# Shaping a minibinder against an ArsR family regulator

The target, an ArsR family transcriptional regulator from Marinicaulis: MKVMAKPLPIEDLKDNAEDVSALLKTLSHANRLMIACALTEGEKNVSEIAAEVDAPQPHLSRDLGRLRAAGLVKARRESKNVYYSLADDRLPSLVGALCAAFGPKSKQPRKGDRS

The starting minibinder, 86 residues long: SEEEEELLKIPLSEEEMEEILEEMAKVVLLFERIVKEEGAEALNEEVVQRIKEMAEETDLSPHQKARLKRFIEPFFKNYKEQLRNQ

The binder's helix 2 lies along the target helix bearing L13, A17, V20 and L24, while helix 3 meets the target's N-terminal loop around L8. Helix 4 covers the target's S93 to F102. All structures and binding effects here are inferred by computation, not observed in experiments.

Each round mutates the baseline, the best design so far. Target residues are labelled as such; all others are the binder's.

## The middle of helix 2 and its neighbors

Round 1 combines E23→Y and L29→V, and is expected to help. L29 lay against target L13, A17 and V20; the shorter valine meets target N16 and A17. A25 gains target S21 and V28 gains target V20, although R33 loses its salt bridge to target D12. Less bulk may let the helices settle together, but Y23, which makes no lasting contact here, could also contribute. Both mutations enter the baseline.

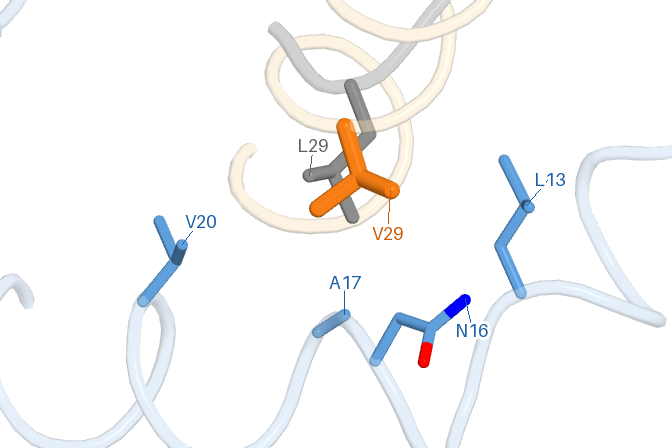
L29→V beside target L13, N16, A17 and V20, with the old side chain gray, the new one orange and target residues blue. Throughout, dashed lines are the polar contacts of just the one model drawn; the description keeps to bonds found in a majority of the models.

Round 2 tries A25→V, N44→Y and F71→W, which are expected to hurt badly. A25 sat against target A17, V20 and S21, F71 against target L94, A97 and L98, and N44 was off the interface. The variant cannot be placed reliably, so crowding at 25 or 71 is only a guess. The baseline stays.

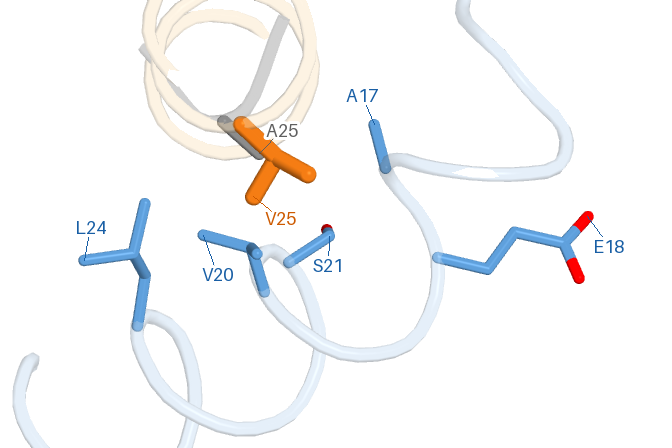
A25→V, laid onto the earlier pose, near target A17, V20, S21 and L24.

With L30→I, E46→D and F71→Y, round 3 is less likely to bind, by the model, and is dropped. I30 still meets target L8 and L13, and D46 only grazes target V3. The pose shifts, however: the ring at 71 leaves target L94, A97 and L98 for target A100 and A101. That greasy patch may be a poor home for a hydroxyl.

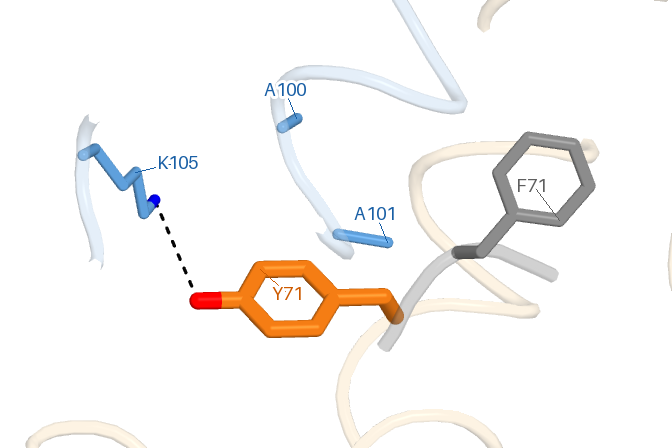
F71→Y near target A100, A101 and K105, with the old binder laid onto the new pose.

Round 4 brings A25→V, K26→G and R33→E, and is expected to hurt greatly. V25 keeps alanine's partners and adds target L24. G26 gives up lysine's contact with target I10 and its salt bridge to target E11, while E33 loses a faint touch on target L13. Glycine also tends to destabilize helices, so valine need not be the cause. None is kept.

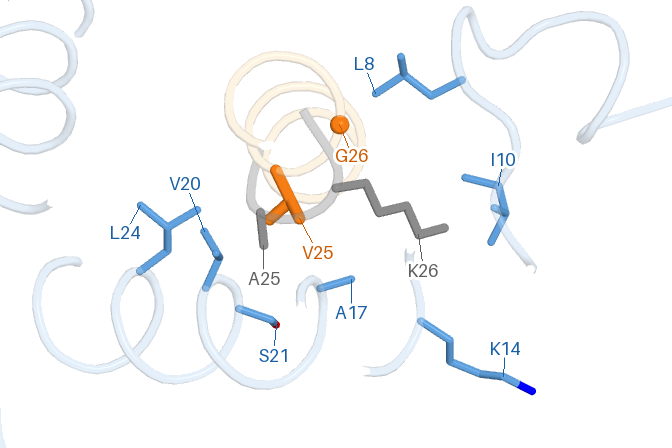
A25→V and K26→G with target I10, K14, A17, V20, S21 and L24.

## Around the target's N-terminal segment

In round 5, L8→M in the binder's helix 1 leaves predicted binding about the same. Leucine was clear of the target, and methionine just brushes target A101. R50 gains a hydrogen bond to the backbone of target K6, while R70 loses one to that of target A100. The baseline keeps leucine.

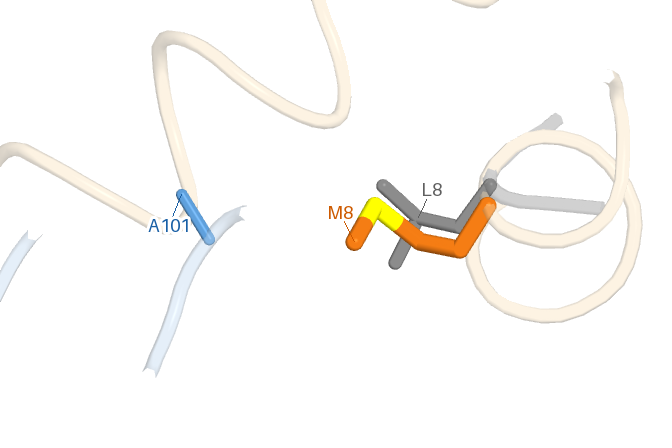
The binder's L8→M beside target A101.

Round 6 pairs V29→P with Q82→E and is far less likely to bind, by the model. V29 met target N16 and A17, and Q82 hydrogen-bonded to target S93; the variant has no dependable placement. Proline lacks the backbone NH that a helix needs and may distort helix 2, though its effect is not isolated. Both are discarded.

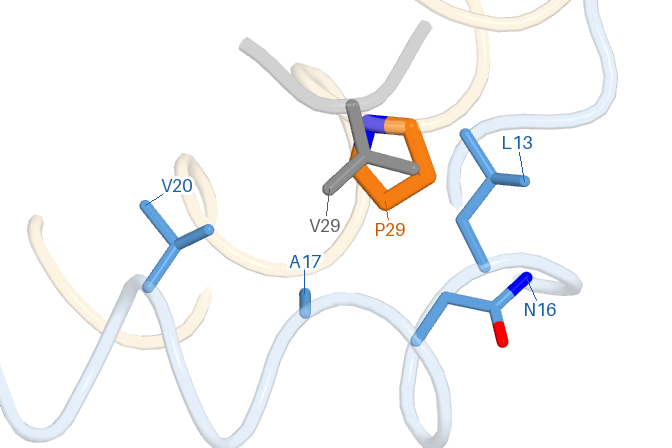
V29→P, laid onto the earlier pose, near target L13, N16, A17 and V20.

M54→Q, alone in round 7, is expected to help. Methionine rested against target L8 and I10. Glutamine still touches target L8 and now hydrogen-bonds to its backbone. Y23 and L30 pick up target I10, and R50 bonds to the backbone of target K6. A loop leaves backbone groups exposed, which probably favors an amide over a nonpolar side chain. Q54 joins the baseline.

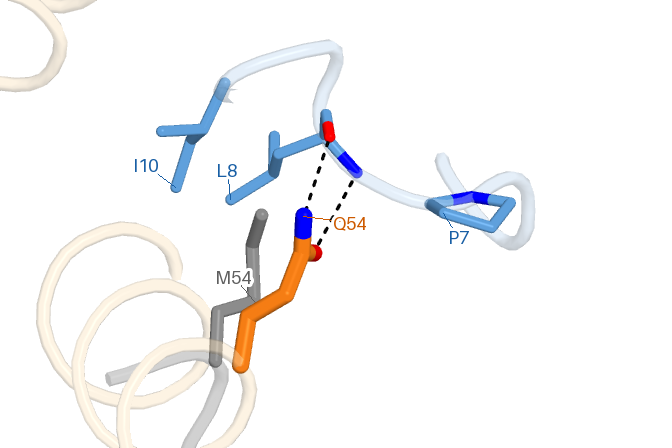
M54→Q beside target P7, L8 and I10.

The mutations of round 8, L21→Q, V29→I and R50→K, are expected to do serious harm. Q21 keeps target L24 and adds a hydrogen bond to target S28, and I29 trades target L13 for target V20. K50 loses arginine's hold on target M4, K6 and L8, while Y23 slips off target I10. Loosening of the loop is a plausible cause. The baseline stands.

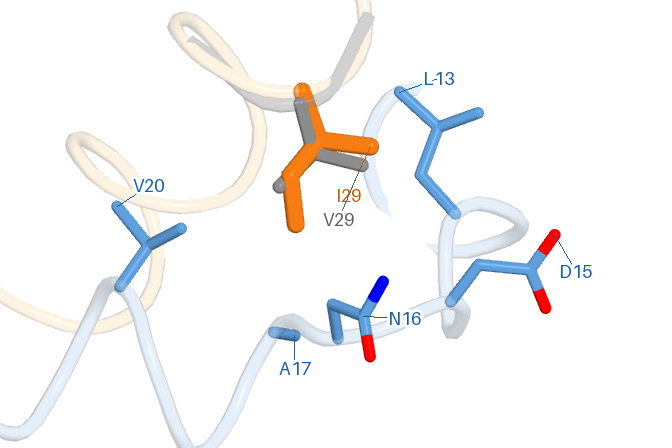
V29→I near target L13, N16, A17 and V20.

Round 9 makes K26→V, L30→V and Y79→E, which the model expects to hurt. K26 reached target I10, E11, L13 and K14; valine keeps only target I10. L30 nestled among target L8, P9, I10 and L13, whereas V30 scarcely reaches the two leucines. E79 loses a glancing contact with target S93. The valines seem too short, and the variant is set aside.

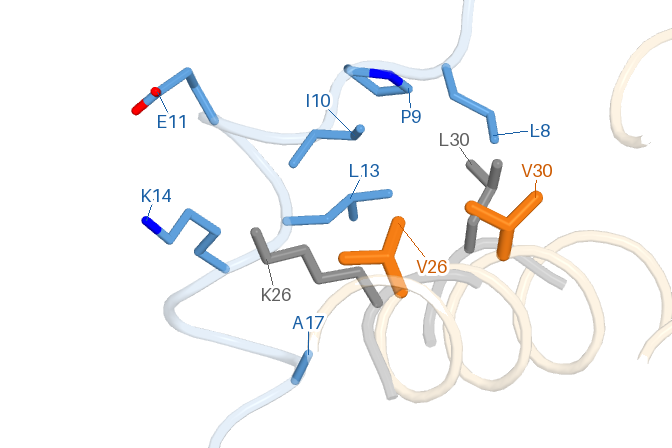
K26→V and L30→V with target L8, P9, I10, E11, L13 and K14.

## Helix 4 and the adjoining helix 3

R67→L, P74→L and Q82→E make round 10 much less likely to bind, by the model. L67 still touches target F102, but its side chain cannot replace arginine's hydrogen bond to the backbone of target A101. L74 adds target A101 to proline's partners, target A97 and A100. E82 keeps the bond to target S93 but loses that to the backbone of target D89. The lost polar anchors may outweigh the added contact, and nothing is retained.

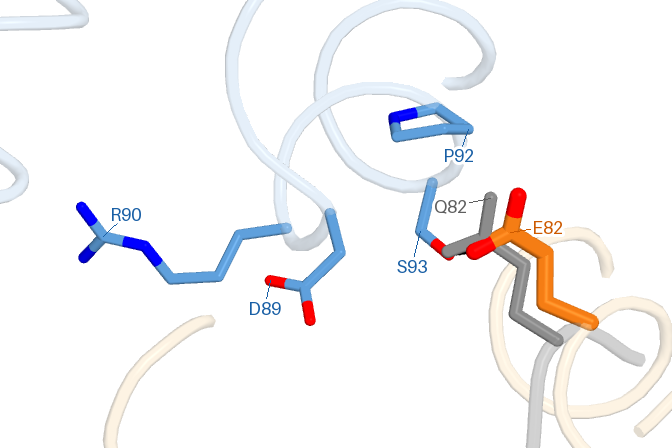
Q82→E near target D89, R90, P92 and S93.

For round 11, Q54→L, F75→M and Q82→E together are expected to hurt severely. L54 lets go of target L8, and R50 loses target M4 and K6. M75 keeps phenylalanine's neighbors, target S93, L94 and A97. E82 touches target S93 but no longer hydrogen-bonds to it or to target D89. Unlike glutamine, glutamate cannot donate to a carbonyl, which may matter, although Q82→E never appears alone. The baseline is unchanged.

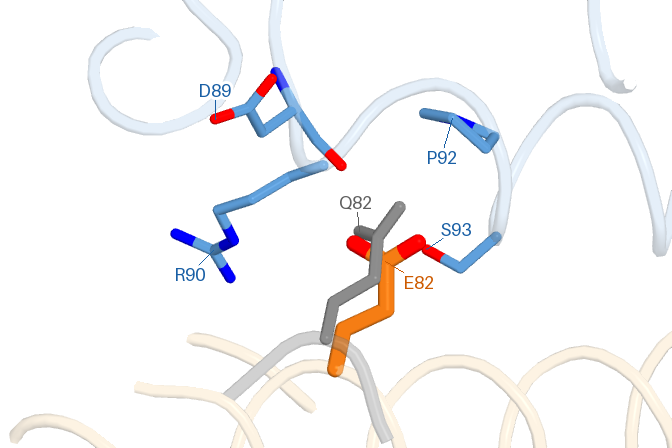
Q82→E with target D89, R90, P92 and S93.

Round 12, with V47→I, F75→Y and L83→Q, is about as likely to bind as the baseline, by the model, and is not adopted. Position 47 still skims target L8, and 83 remains off the interface. Y75 keeps target S93, L94 and A97, suggesting room for a hydroxyl here.

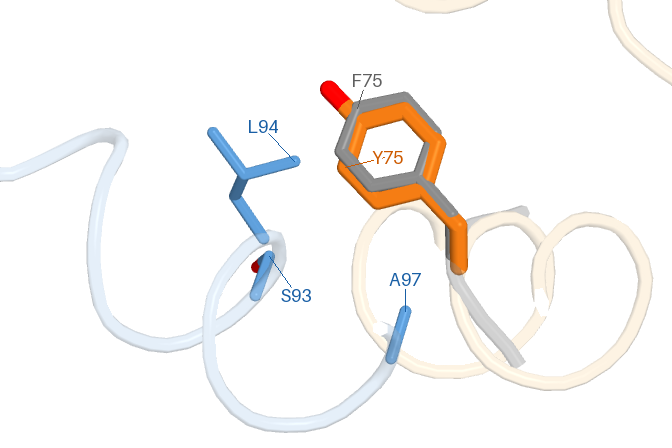
F75→Y against target S93, L94 and A97.

Round 13 introduces R50→K, Q54→M and L83→M, and is expected to hurt. Lysine again loses the target loop, M54 only grazes target L8 without glutamine's hydrogen bond, and M83 contacts nothing on the target. L30 also loses target P9 and I10. This agrees with round 7 and suggests that the loop needs polar anchoring. R50, Q54 and L83 stay.

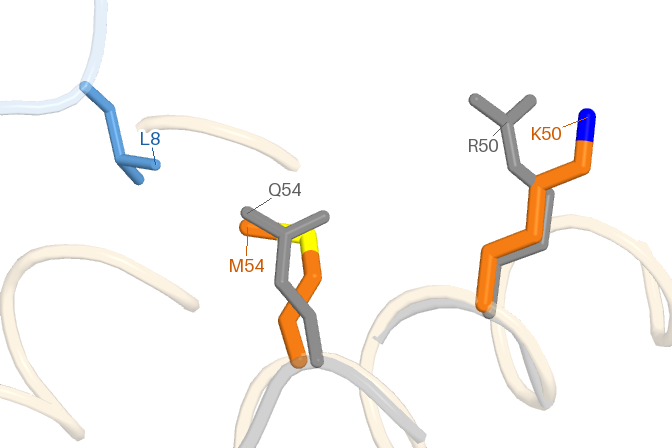
R50→K and Q54→M near target L8, with the old binder laid onto the new pose.

## Along the edges of the interface

E22→D, V48→L and P74→A make round 14 more likely to bind, by the model. E22 only brushed target S21; the shorter aspartate hydrogen-bonds to it and forms a salt bridge with target K25. A74 keeps target A97, gives up target A100 and may regularize helix 4. Position 48 stays off the interface, and Q82 loses its bond to target D89. No mutation can be credited separately, and all three enter the baseline.

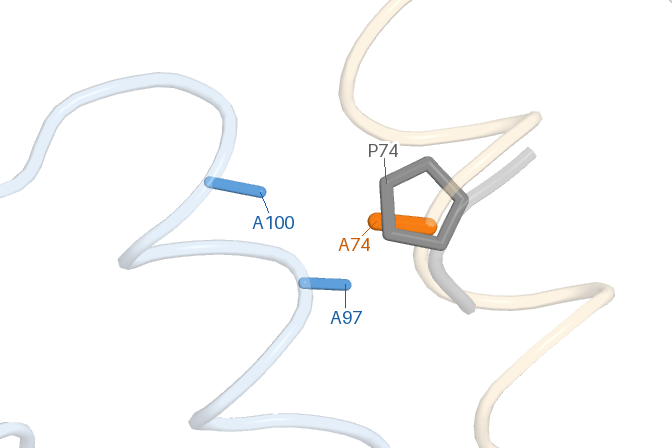
P74→A beside target A97 and A100.

Round 15 tests N78→L, which is expected neither to help nor to hurt appreciably. Leucine loses asparagine's hydrogen bond to the backbone of target S93, but the bond from its own backbone survives and it reaches target G96. Nonpolar contact may offset the loss. N78 remains.

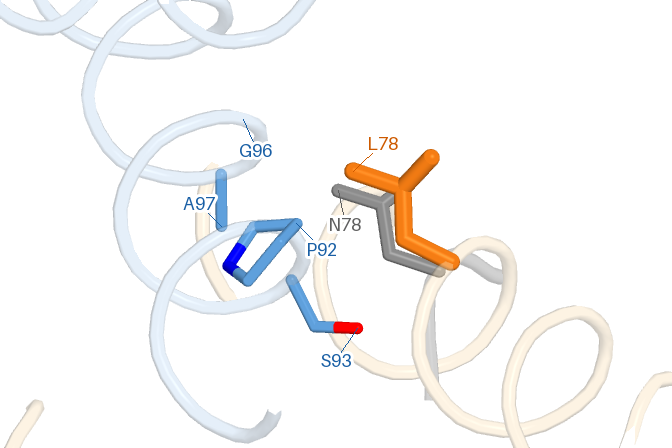
N78→L near target P92, S93, G96 and A97.

In round 16, E37→I is expected to hurt, and is not kept. Neither side chain holds the target, yet L30 loses target I10, and R50 and I51 lose target L8. The contacts do not explain how position 37 causes this.

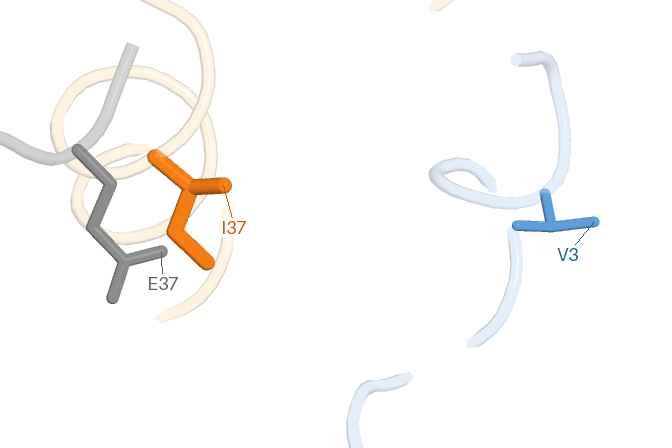
E37→I with target V3.

## What the target wants

The best design comes from round 14 and carries E22→D, E23→Y, L29→V, V48→L, M54→Q and P74→A. Its modelled interface is confident, and it is predicted to be far more likely to bind than the starting design.

Its sequence: SEEEEELLKIPLSEEEMEEILDYMAKVVVLFERIVKEEGAEALNEEVLQRIKEQAEETDLSPHQKARLKRFIEAFFKNYKEQLRNQ

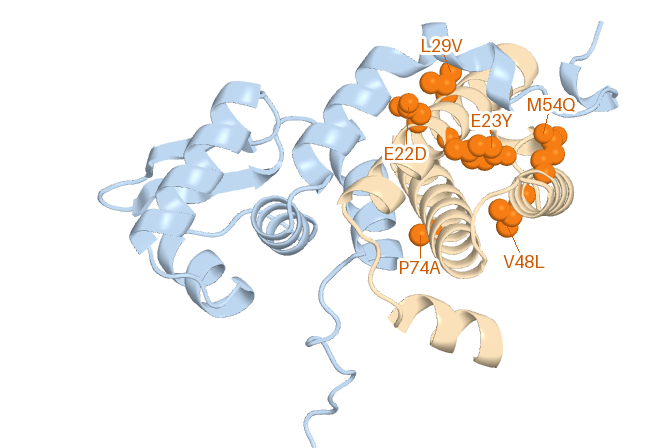
The final complex, target pale blue and binder pale orange, with side chains that differ from the start as orange spheres.

The predictions favor a nonpolar core with polar anchors at its edges. On helix 2, small A25 and compact V29 fit the target's N16 to S21, while L30 reaches target L8, I10 and L13. K26 and D22 complement target E11 and K25. At the target's loop, R50 and Q54 supply backbone hydrogen bonds, with Q54 the only gain traced to a single mutation.

On helix 4, the favored arrangement is F71 against target L94, A97 and L98, alanine at 74, and phenylalanine or tyrosine at 75. R67 and Q82 hydrogen-bond to target A101 and S93, while 78 accepts asparagine or leucine. L12, M17, I20 and M24 surround target F102, though none was varied.

The predictions disfavor a nonpolar residue at 54 and isoleucine at 37. Less certainly, since these came in combinations, they argue against proline or glycine within helix 2, more bulk at 25 or 71, valine at 26 or 30, lysine at 50, leucine at 67 and glutamate at 82.